# A minibinder against a PadR family regulator

The starting design is an 82-residue minibinder that lays two helices and its N-terminal loop against a PadR family transcriptional regulator from Bacillota. All structures and binding outcomes here are computed, with nothing measured at the bench.

Target sequence: MQLSQFPQFEIIILHLLKQQDFSGEHIYQILNKHFQIIEGDILISLFFLQDTHLISSYSLENIVFYHIEDPGLVRYTTLKREYQNIHQSMEALFQNEKTKIQ

Starting design: DPPKYTPRSLAAAALRARKIRKAVARGDEEAAKRAKVLADKIERLVKKLQKQDEISEEETKELTKLISDLLKAYTQFKEANQ

Folding the sequences together gives this model.
């Protein structure tokens, strides 16, 4: 399965884990406030991020927690910049629909 | 209605279960044995669910529980082998 299967979750999960370690259930509860999702999809995304070495997992009191690793921090910065660039480009294109008459 | 697994997410669950099963294949410790059992259960359940027109809320909870337990066993396996 490719990295892009759940692209909206990758940047959001990394954003949350940049702030602190969370369990998969905690991440699910936070995201479920904004999206209609099943916990299983979050868990699959977490495994994918772990498999690509962006995050790590550990057990605490029989609960699995996740921690962002340095490659994950780099990836997050890249993804955030890409989204910001896309947003800025879209805004420029929307403005050019109004003003760019050639 | 509550969200349910899609064909794409069912396939993802099975693929990840197979990958973990391979990763723990040579392990003899309890976490490895548990991960193998859970991965097999996930693959069987996904195969069943892929043949159905609808997936019940109970089936969704069952698959999610299995995935959660598999990831727990896998984390414990990796910790034991650090």
């Amino acid at each position: 399965m490719q990295l892009s299967q759940f692209p909206q979750f990758e940047i959001i999960i990394l954003h949350l884990l940049k702030q602190q370690d969370f369990s998969g259930e905690h991440i699910y509860q936070i995201l479920n406030k904004h999206f209609q999702i099943i916990e299983g999809d979050i868990l699959i995304s977490l495994f994918f991020l772990q498999d690509t070495h962006l995050i790590s997992s550990y057990s605490l009191e029989n609960i699995v927690f996740y921690h962002i690793e340095d490659p994950g921090l780099v990836r997050y910065t890249t993804l955030k910049r890409e989204y910001q660039n896309i947003h800025q480009s879209m805004e420029a294109l929307f403005q050019n629909e109004k003003t760019k008459i050639q | 209605d509550p969200p349910k697994y899609t064909p794409r997410s069912l396939a993802a669950a099975a693929l990840r279960a197979r990958k973990i099963r391979k990763a723990v294949a040579r392990g003899d410790e309890e976490a490895a044995k548990r991960a193998k059992v859970l991965a097999d259960k996930i693959e069987r359940l996904v195969k069943k669910l892929q043949k159905q027109d609808e997936i019940s809320e109970e089936e969704t909870k069952e698959l999610t529980k299995l995935i959660s337990d598999l990831l727990k066993a896998y984390t414990q396996f990796k910790e034991a082998n650090q």

The binder's helices 1 and 3 meet over a target helix bearing Leu43, Ile44, Phe47 and Phe48. Helix 3 continues across the target's strands at Ser57 and Val64, while the N-terminal loop rests by target Ile38. Below, residues belong to the binder unless marked as the target's.

## The N-terminal loop and the target's strands

Round 1. Lys4, in the loop, only grazes target Ile38. Would I regret ordering K4S, as far as binding goes?

Prediction: No, modelled binding improves, and K4S is kept. Ser4 makes the same faint contact, so the contacts do not explain the gain.

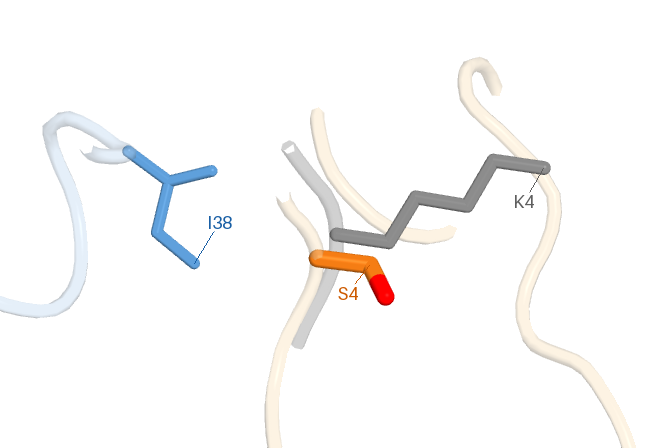
K4S beside target Ile38, with the old side chain in gray, the new one in orange and target residues in blue. Throughout, dashed lines are the polar contacts of just the one model drawn; the discussion ignores those that don't recur across predictions.

Round 2. Lys72, on helix 3, lies against target Asn62 and Val64 and hydrogen-bonds to that asparagine's backbone. Is K72L an upgrade over the running best?

Prediction: Yes, it is a computed upgrade and carries forward. Leu72 keeps both neighbors but gives up the hydrogen bond, and nearby Thr75 loses contact with target Val64. A nonpolar side chain probably suits the valine's surface better than a charged one, which is costly to pull out of water.

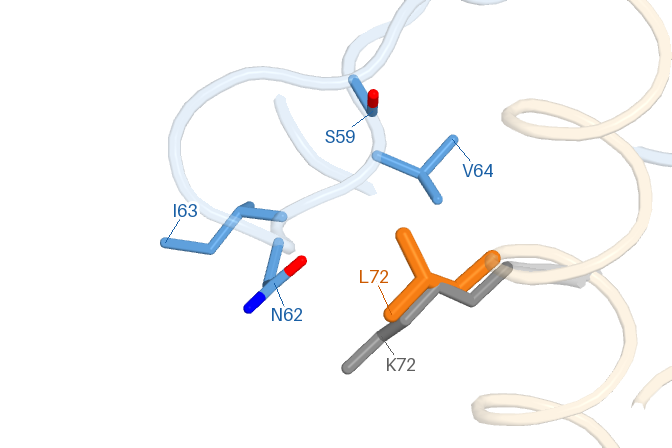
K72L with target Ser59, Asn62, Ile63 and Val64.

## Helix 1 and the rim of the interface

Round 3. Ala23, on helix 1, has no lasting contact with the target. Does A23R leave binding unchanged?

Prediction: Yes, expected binding is about the same, and Ala23 stays. Arg23 forms a salt bridge with target Asp51, but water may compete well for a charge pair at the rim.

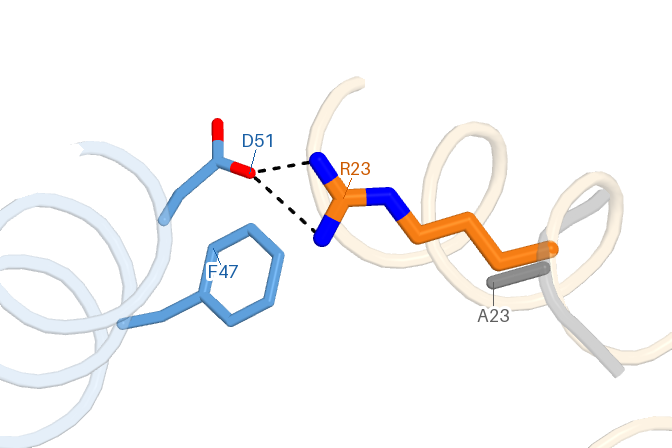
A23R with target Phe47 and Asp51.

Round 4. Asp1, in the loop, has no regular partner on the target. On helix 1, Arg8 leans on target Phe6, and Arg16 on target Phe47 and Phe48. Is D1N/R8E/R16M an order I would regret?

Prediction: No, predicted binding improves, and all three changes join the running best. Asn1 brushes target Gln36, Glu8 has no stable contact, and Met16 covers target Ile44 as well as Phe47 and Phe48. Leu15 also settles on target Phe48, and Thr75 regains target Val64. Methionine plausibly fits this hydrophobic patch better than arginine, but no variant separates the three changes.

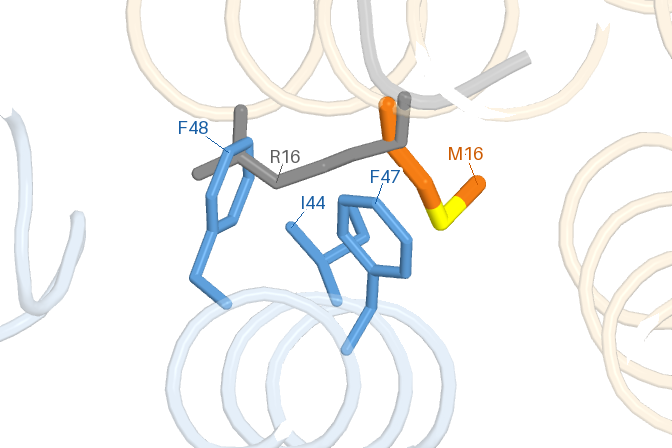
R16M with target Ile44, Phe47 and Phe48.

Round 5. Gln76, on helix 3, hydrogen-bonds to target Asn62. Does Q76T improve on the running best?

Prediction: No, the model makes it a sideways move, so Gln76 remains. The shorter Thr76 loses the bond and just skims target Ser59, suggesting that the bond contributes little.

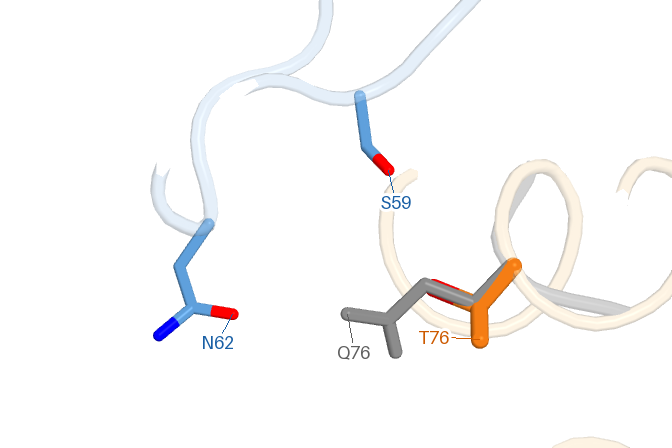
Q76T with target Ser59 and Asn62.

Round 6. Ile20, on helix 1, rests on target Phe47. Is binding the same after I20S?

Prediction: Yes, computed binding is roughly level, and the change is not kept. Ser20 hardly reaches the ring, Thr60 leaves target Ile38, and Tyr74 gains target Gln50. Other side chains around the ring may make Ile20 dispensable.

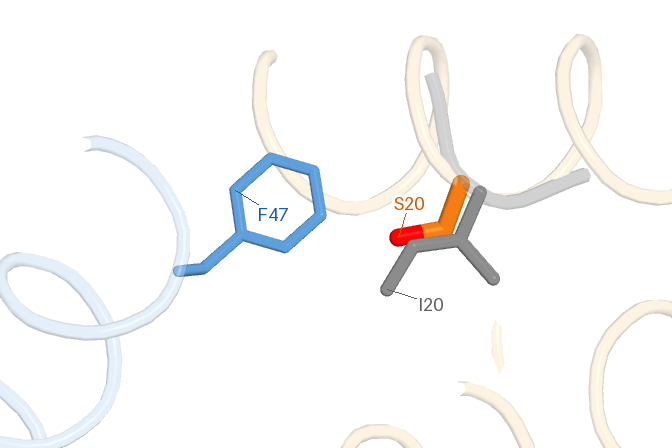
I20S beside target Phe47.

## Around target Gly40 and Asp41

Round 7. Tyr5, in the loop, lies over target Ile38 and Gly40. Would I be sorry to have ordered Y5F?

Prediction: Not really; modelled binding is about unchanged, and Tyr5 stays. Phe5 holds the same contacts, while Thr64 gains packing and a backbone hydrogen bond at target Gly40. The tyrosine hydroxyl appears unnecessary.

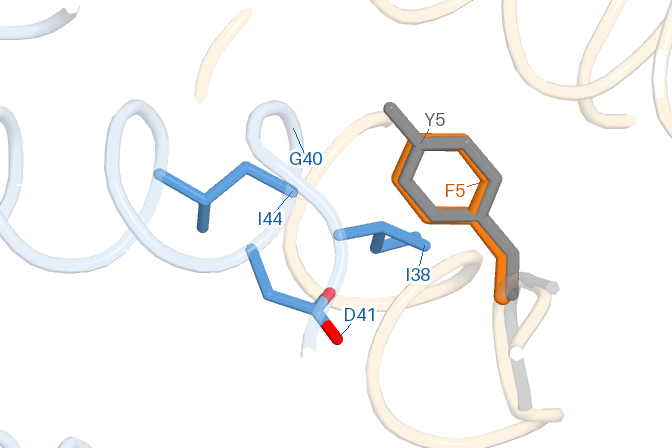
Y5F with target Ile38, Gly40, Asp41 and Ile44.

Round 8. Ser9, on helix 1, touches target Phe6 and hydrogen-bonds to target Asp41. Is S9R a step up from the running best?

Prediction: No, it is a predicted step sideways and is set aside. Arg9 keeps both partners and forms a salt bridge with the aspartate, but Ala12 loses target Gln5 and Met16 loses target Ile44. The gains and losses may cancel.

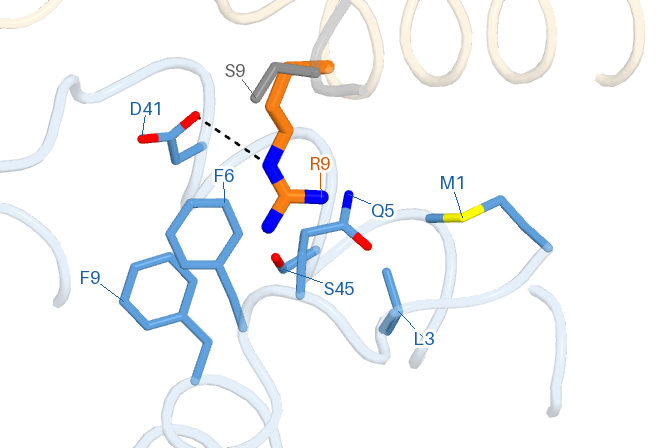
S9R among target residues including Gln5, Phe6 and Asp41.

## Across both helices and the loop

Round 9. Pro3, in the loop, contacts target Gln36, Ile37 and Ile38, and Ala12, on helix 1, meets target Gln5. Thr75, on helix 3, hydrogen-bonds to target Ser57 and sits against target Ser57, Tyr58, Ser59 and Val64. Does P3Q/A12L/T75V leave binding where it was?

Prediction: Yes, expected binding is similar, and none of the changes is kept. Gln3 loses target Ile37, Leu12 switches to target Phe6 and Phe48, and Val75 retains most of its packing without the hydrogen bond. Extra nonpolar contact could be offsetting the losses, or each change could matter little.

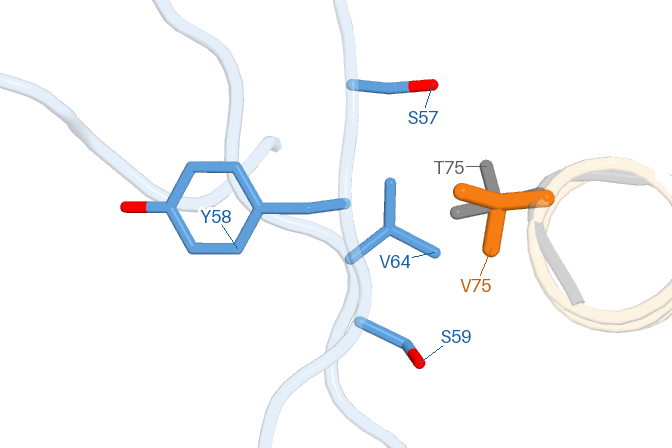
T75V with target Ser57, Tyr58, Ser59 and Val64.

Round 10. On helix 1, Ala12 touches target Gln5 and Leu15 touches target Phe48, while Lys78 on helix 3 only brushes target Gln50. Would I regret ordering A12I/L15A/K78A?

Prediction: Not really; computed binding holds about steady, and the running best stands. Neither new alanine keeps a contact, but Ile12 reaches target Gln5, Ile44 and Phe48. It may replace the cover that Leu15 gave the ring.

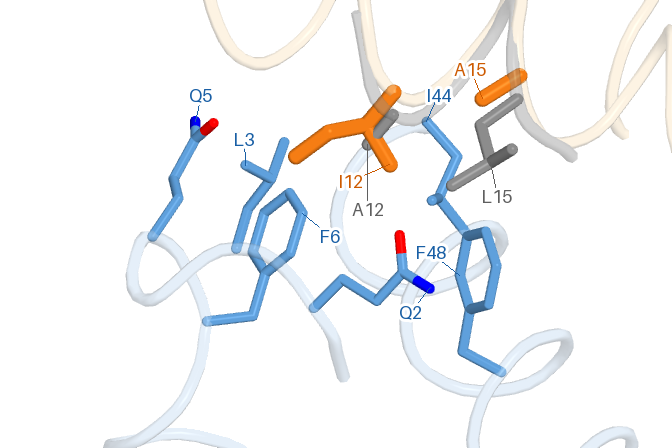
A12I and L15A with target residues including Gln5, Ile44 and Phe48.

Round 11. The ring of Tyr5 still covers target Ile38 and Gly40. Is Y5R an upgrade for binding?

Prediction: No, the modelled move is sideways, and Tyr5 is retained. Arg5 keeps target Ile38 and trades target Gly40 for a salt bridge with target Asp41, while Thr64 picks up the glycine. Tyrosine, phenylalanine and arginine may all serve because each can lie along the isoleucine.

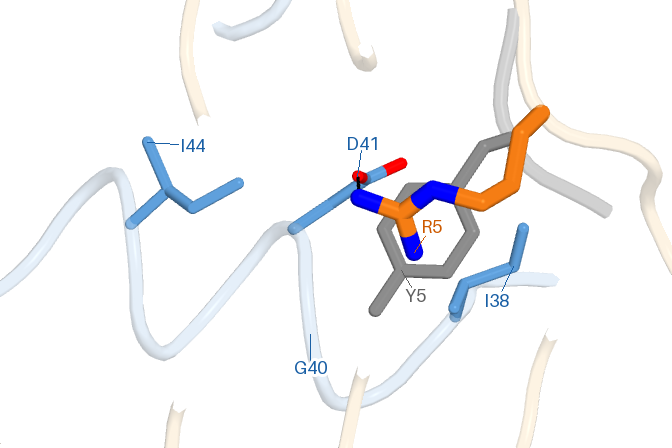
Y5R with target Ile38, Gly40, Asp41 and Ile44.

## Around target Gln50 and Asp51

Round 12. Lys19, on helix 1, stretches across target Phe47 and Phe48 and forms a salt bridge with target Asp51. Does K19Q leave binding unchanged?

Prediction: Yes, predicted binding is much the same, so Lys19 stays. Gln19 loses target Phe48 but still touches target Phe47 and hydrogen-bonds to the aspartate. A neutral partner seems to be enough here.

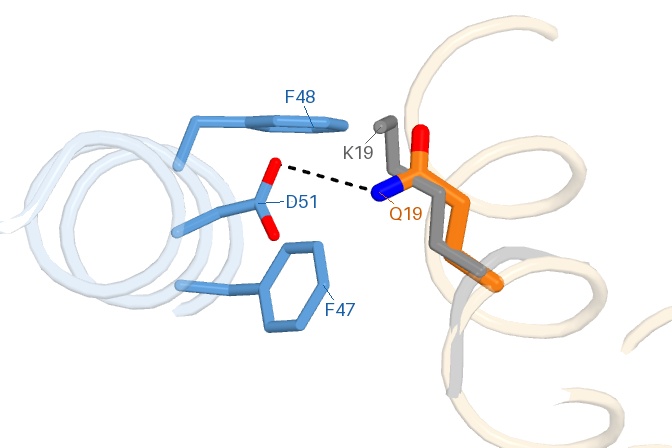
K19Q with target Phe47, Phe48 and Asp51.

Round 13. Along helix 1, Ala12 meets target Gln5, Leu15 meets target Phe48, and Lys19 spans target Phe47, Phe48 and Asp51. Is A12S/L15F/K19H something I would regret ordering?

Prediction: Not really; expected binding is about equal, and the set is not carried forward. Ser12 makes only glancing contacts, Phe15 lies against target Gln2 and Phe48, and His19 touches target Phe47 and hydrogen-bonds to target Asp51. Met16 loses target Phe48, so the packing may simply be redistributed.

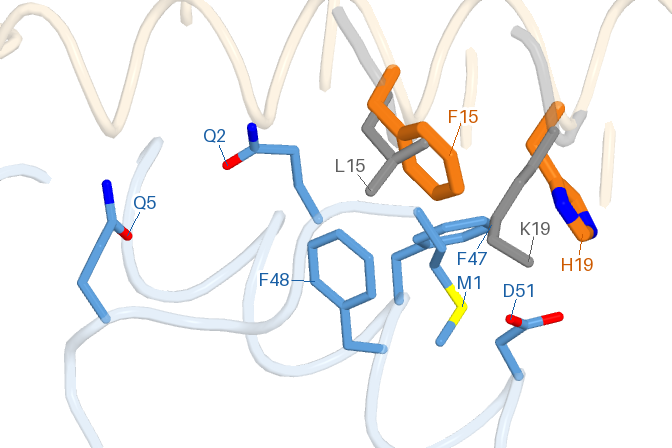
K19H and L15F with target residues including Gln2, Phe47, Phe48 and Asp51.

Round 14. Tyr5 sits on target Ile38 and Gly40, Ala23 has no settled partner, and Lys78 grazes target Gln50. Does Y5F/A23R/K78Q beat the running best?

Prediction: No, it is a computed sideways move and is left behind. Phe5 preserves the loop's packing, Arg23 pairs with target Asp51, and Gln78 hydrogen-bonds to target Gln50. The first two changes made little difference alone, which suggests that the new hydrogen bond adds little too.

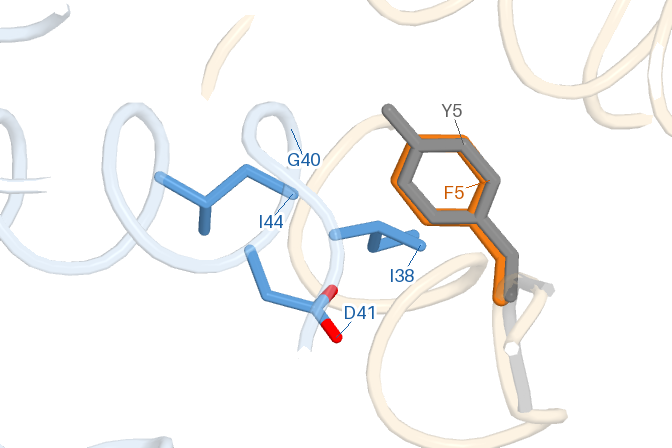
Y5F with target Ile38, Gly40, Asp41 and Ile44.

## Along helix 3

Round 15. Leu72 rests against target Asn62 and Val64. Does binding stay the same with L72V?

Prediction: Yes, modelled binding is comparable, and Leu72 remains. Val72 keeps both contacts. Thr75 loses its hydrogen bond to target Ser57, while Lys78 gains bonds to that serine and target Gln50. Taken with K72L, this suggests that nonpolar character matters more here than exact size.

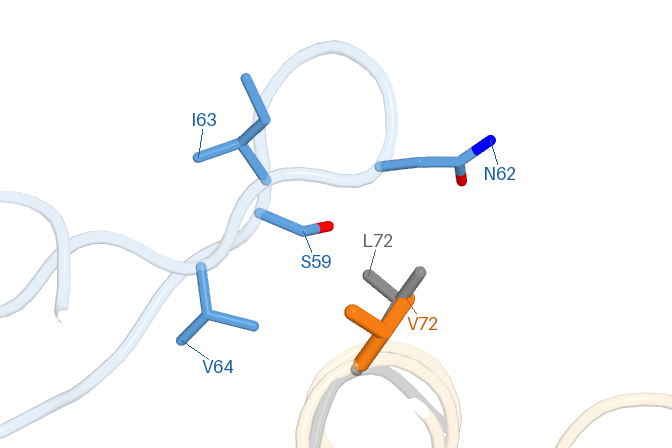
L72V with target Ser59, Asn62, Ile63 and Val64.

Round 16. Thr64 lies against target Glu39. Would ordering T64R be a cause for regret?

Prediction: Not really; predicted binding is about unchanged, and Thr64 stays. Arg64 touches the same glutamate without forming a salt bridge, so the opposite charge apparently brings no advantage.

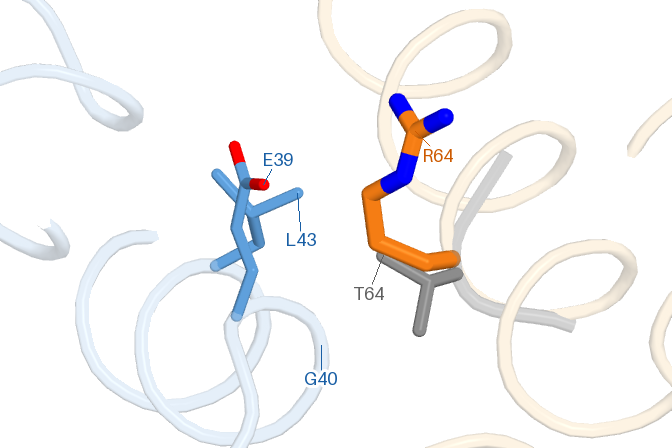
T64R with target Glu39, Gly40 and Leu43.

## The whole interface

The best design overall carries D1N/K4S/R8E/R16M/K72L. It is predicted to bind far better than the start, and its interface is modelled with confidence.

Final design: NPPSYTPESLAAAALMARKIRKAVARGDEEAAKRAKVLADKIERLVKKLQKQDEISEEETKELTKLISDLLLAYTQFKEANQ

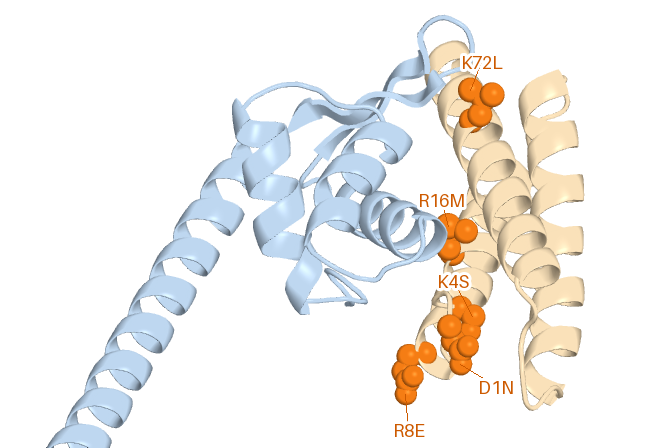
The final complex, with the target in pale blue, the binder in pale orange and side chains that differ from the start as orange spheres.

The predictions favor a nonpolar center over target Leu43, Ile44, Phe47 and Phe48, supplied by Met16, Ile67, Leu71 and Tyr74, with Leu15 and Ile20 alongside. The case for Ile67, Leu71 and Tyr74 rests on contacts alone, since they are never varied. Over the target's strands, position 72 favors an aliphatic side chain, either leucine or valine. Thr75, Gln76 and Glu79 add hydrogen bonds there, though those of the first two appear expendable.

In the loop, the predictions prefer serine to lysine at position 4 and accept an aromatic ring or arginine at position 5, against target Ile38. Position 19 tolerates a charged or neutral hydrogen-bond donor facing target Asp51.

The predictions argue against lysine at position 72 and, less certainly because they change in a group, against the arginines at positions 8 and 16 beside the target's phenylalanines. They also give no reason to chase extra salt bridges, since new ones to target Asp41 or Asp51 leave computed binding about where it was.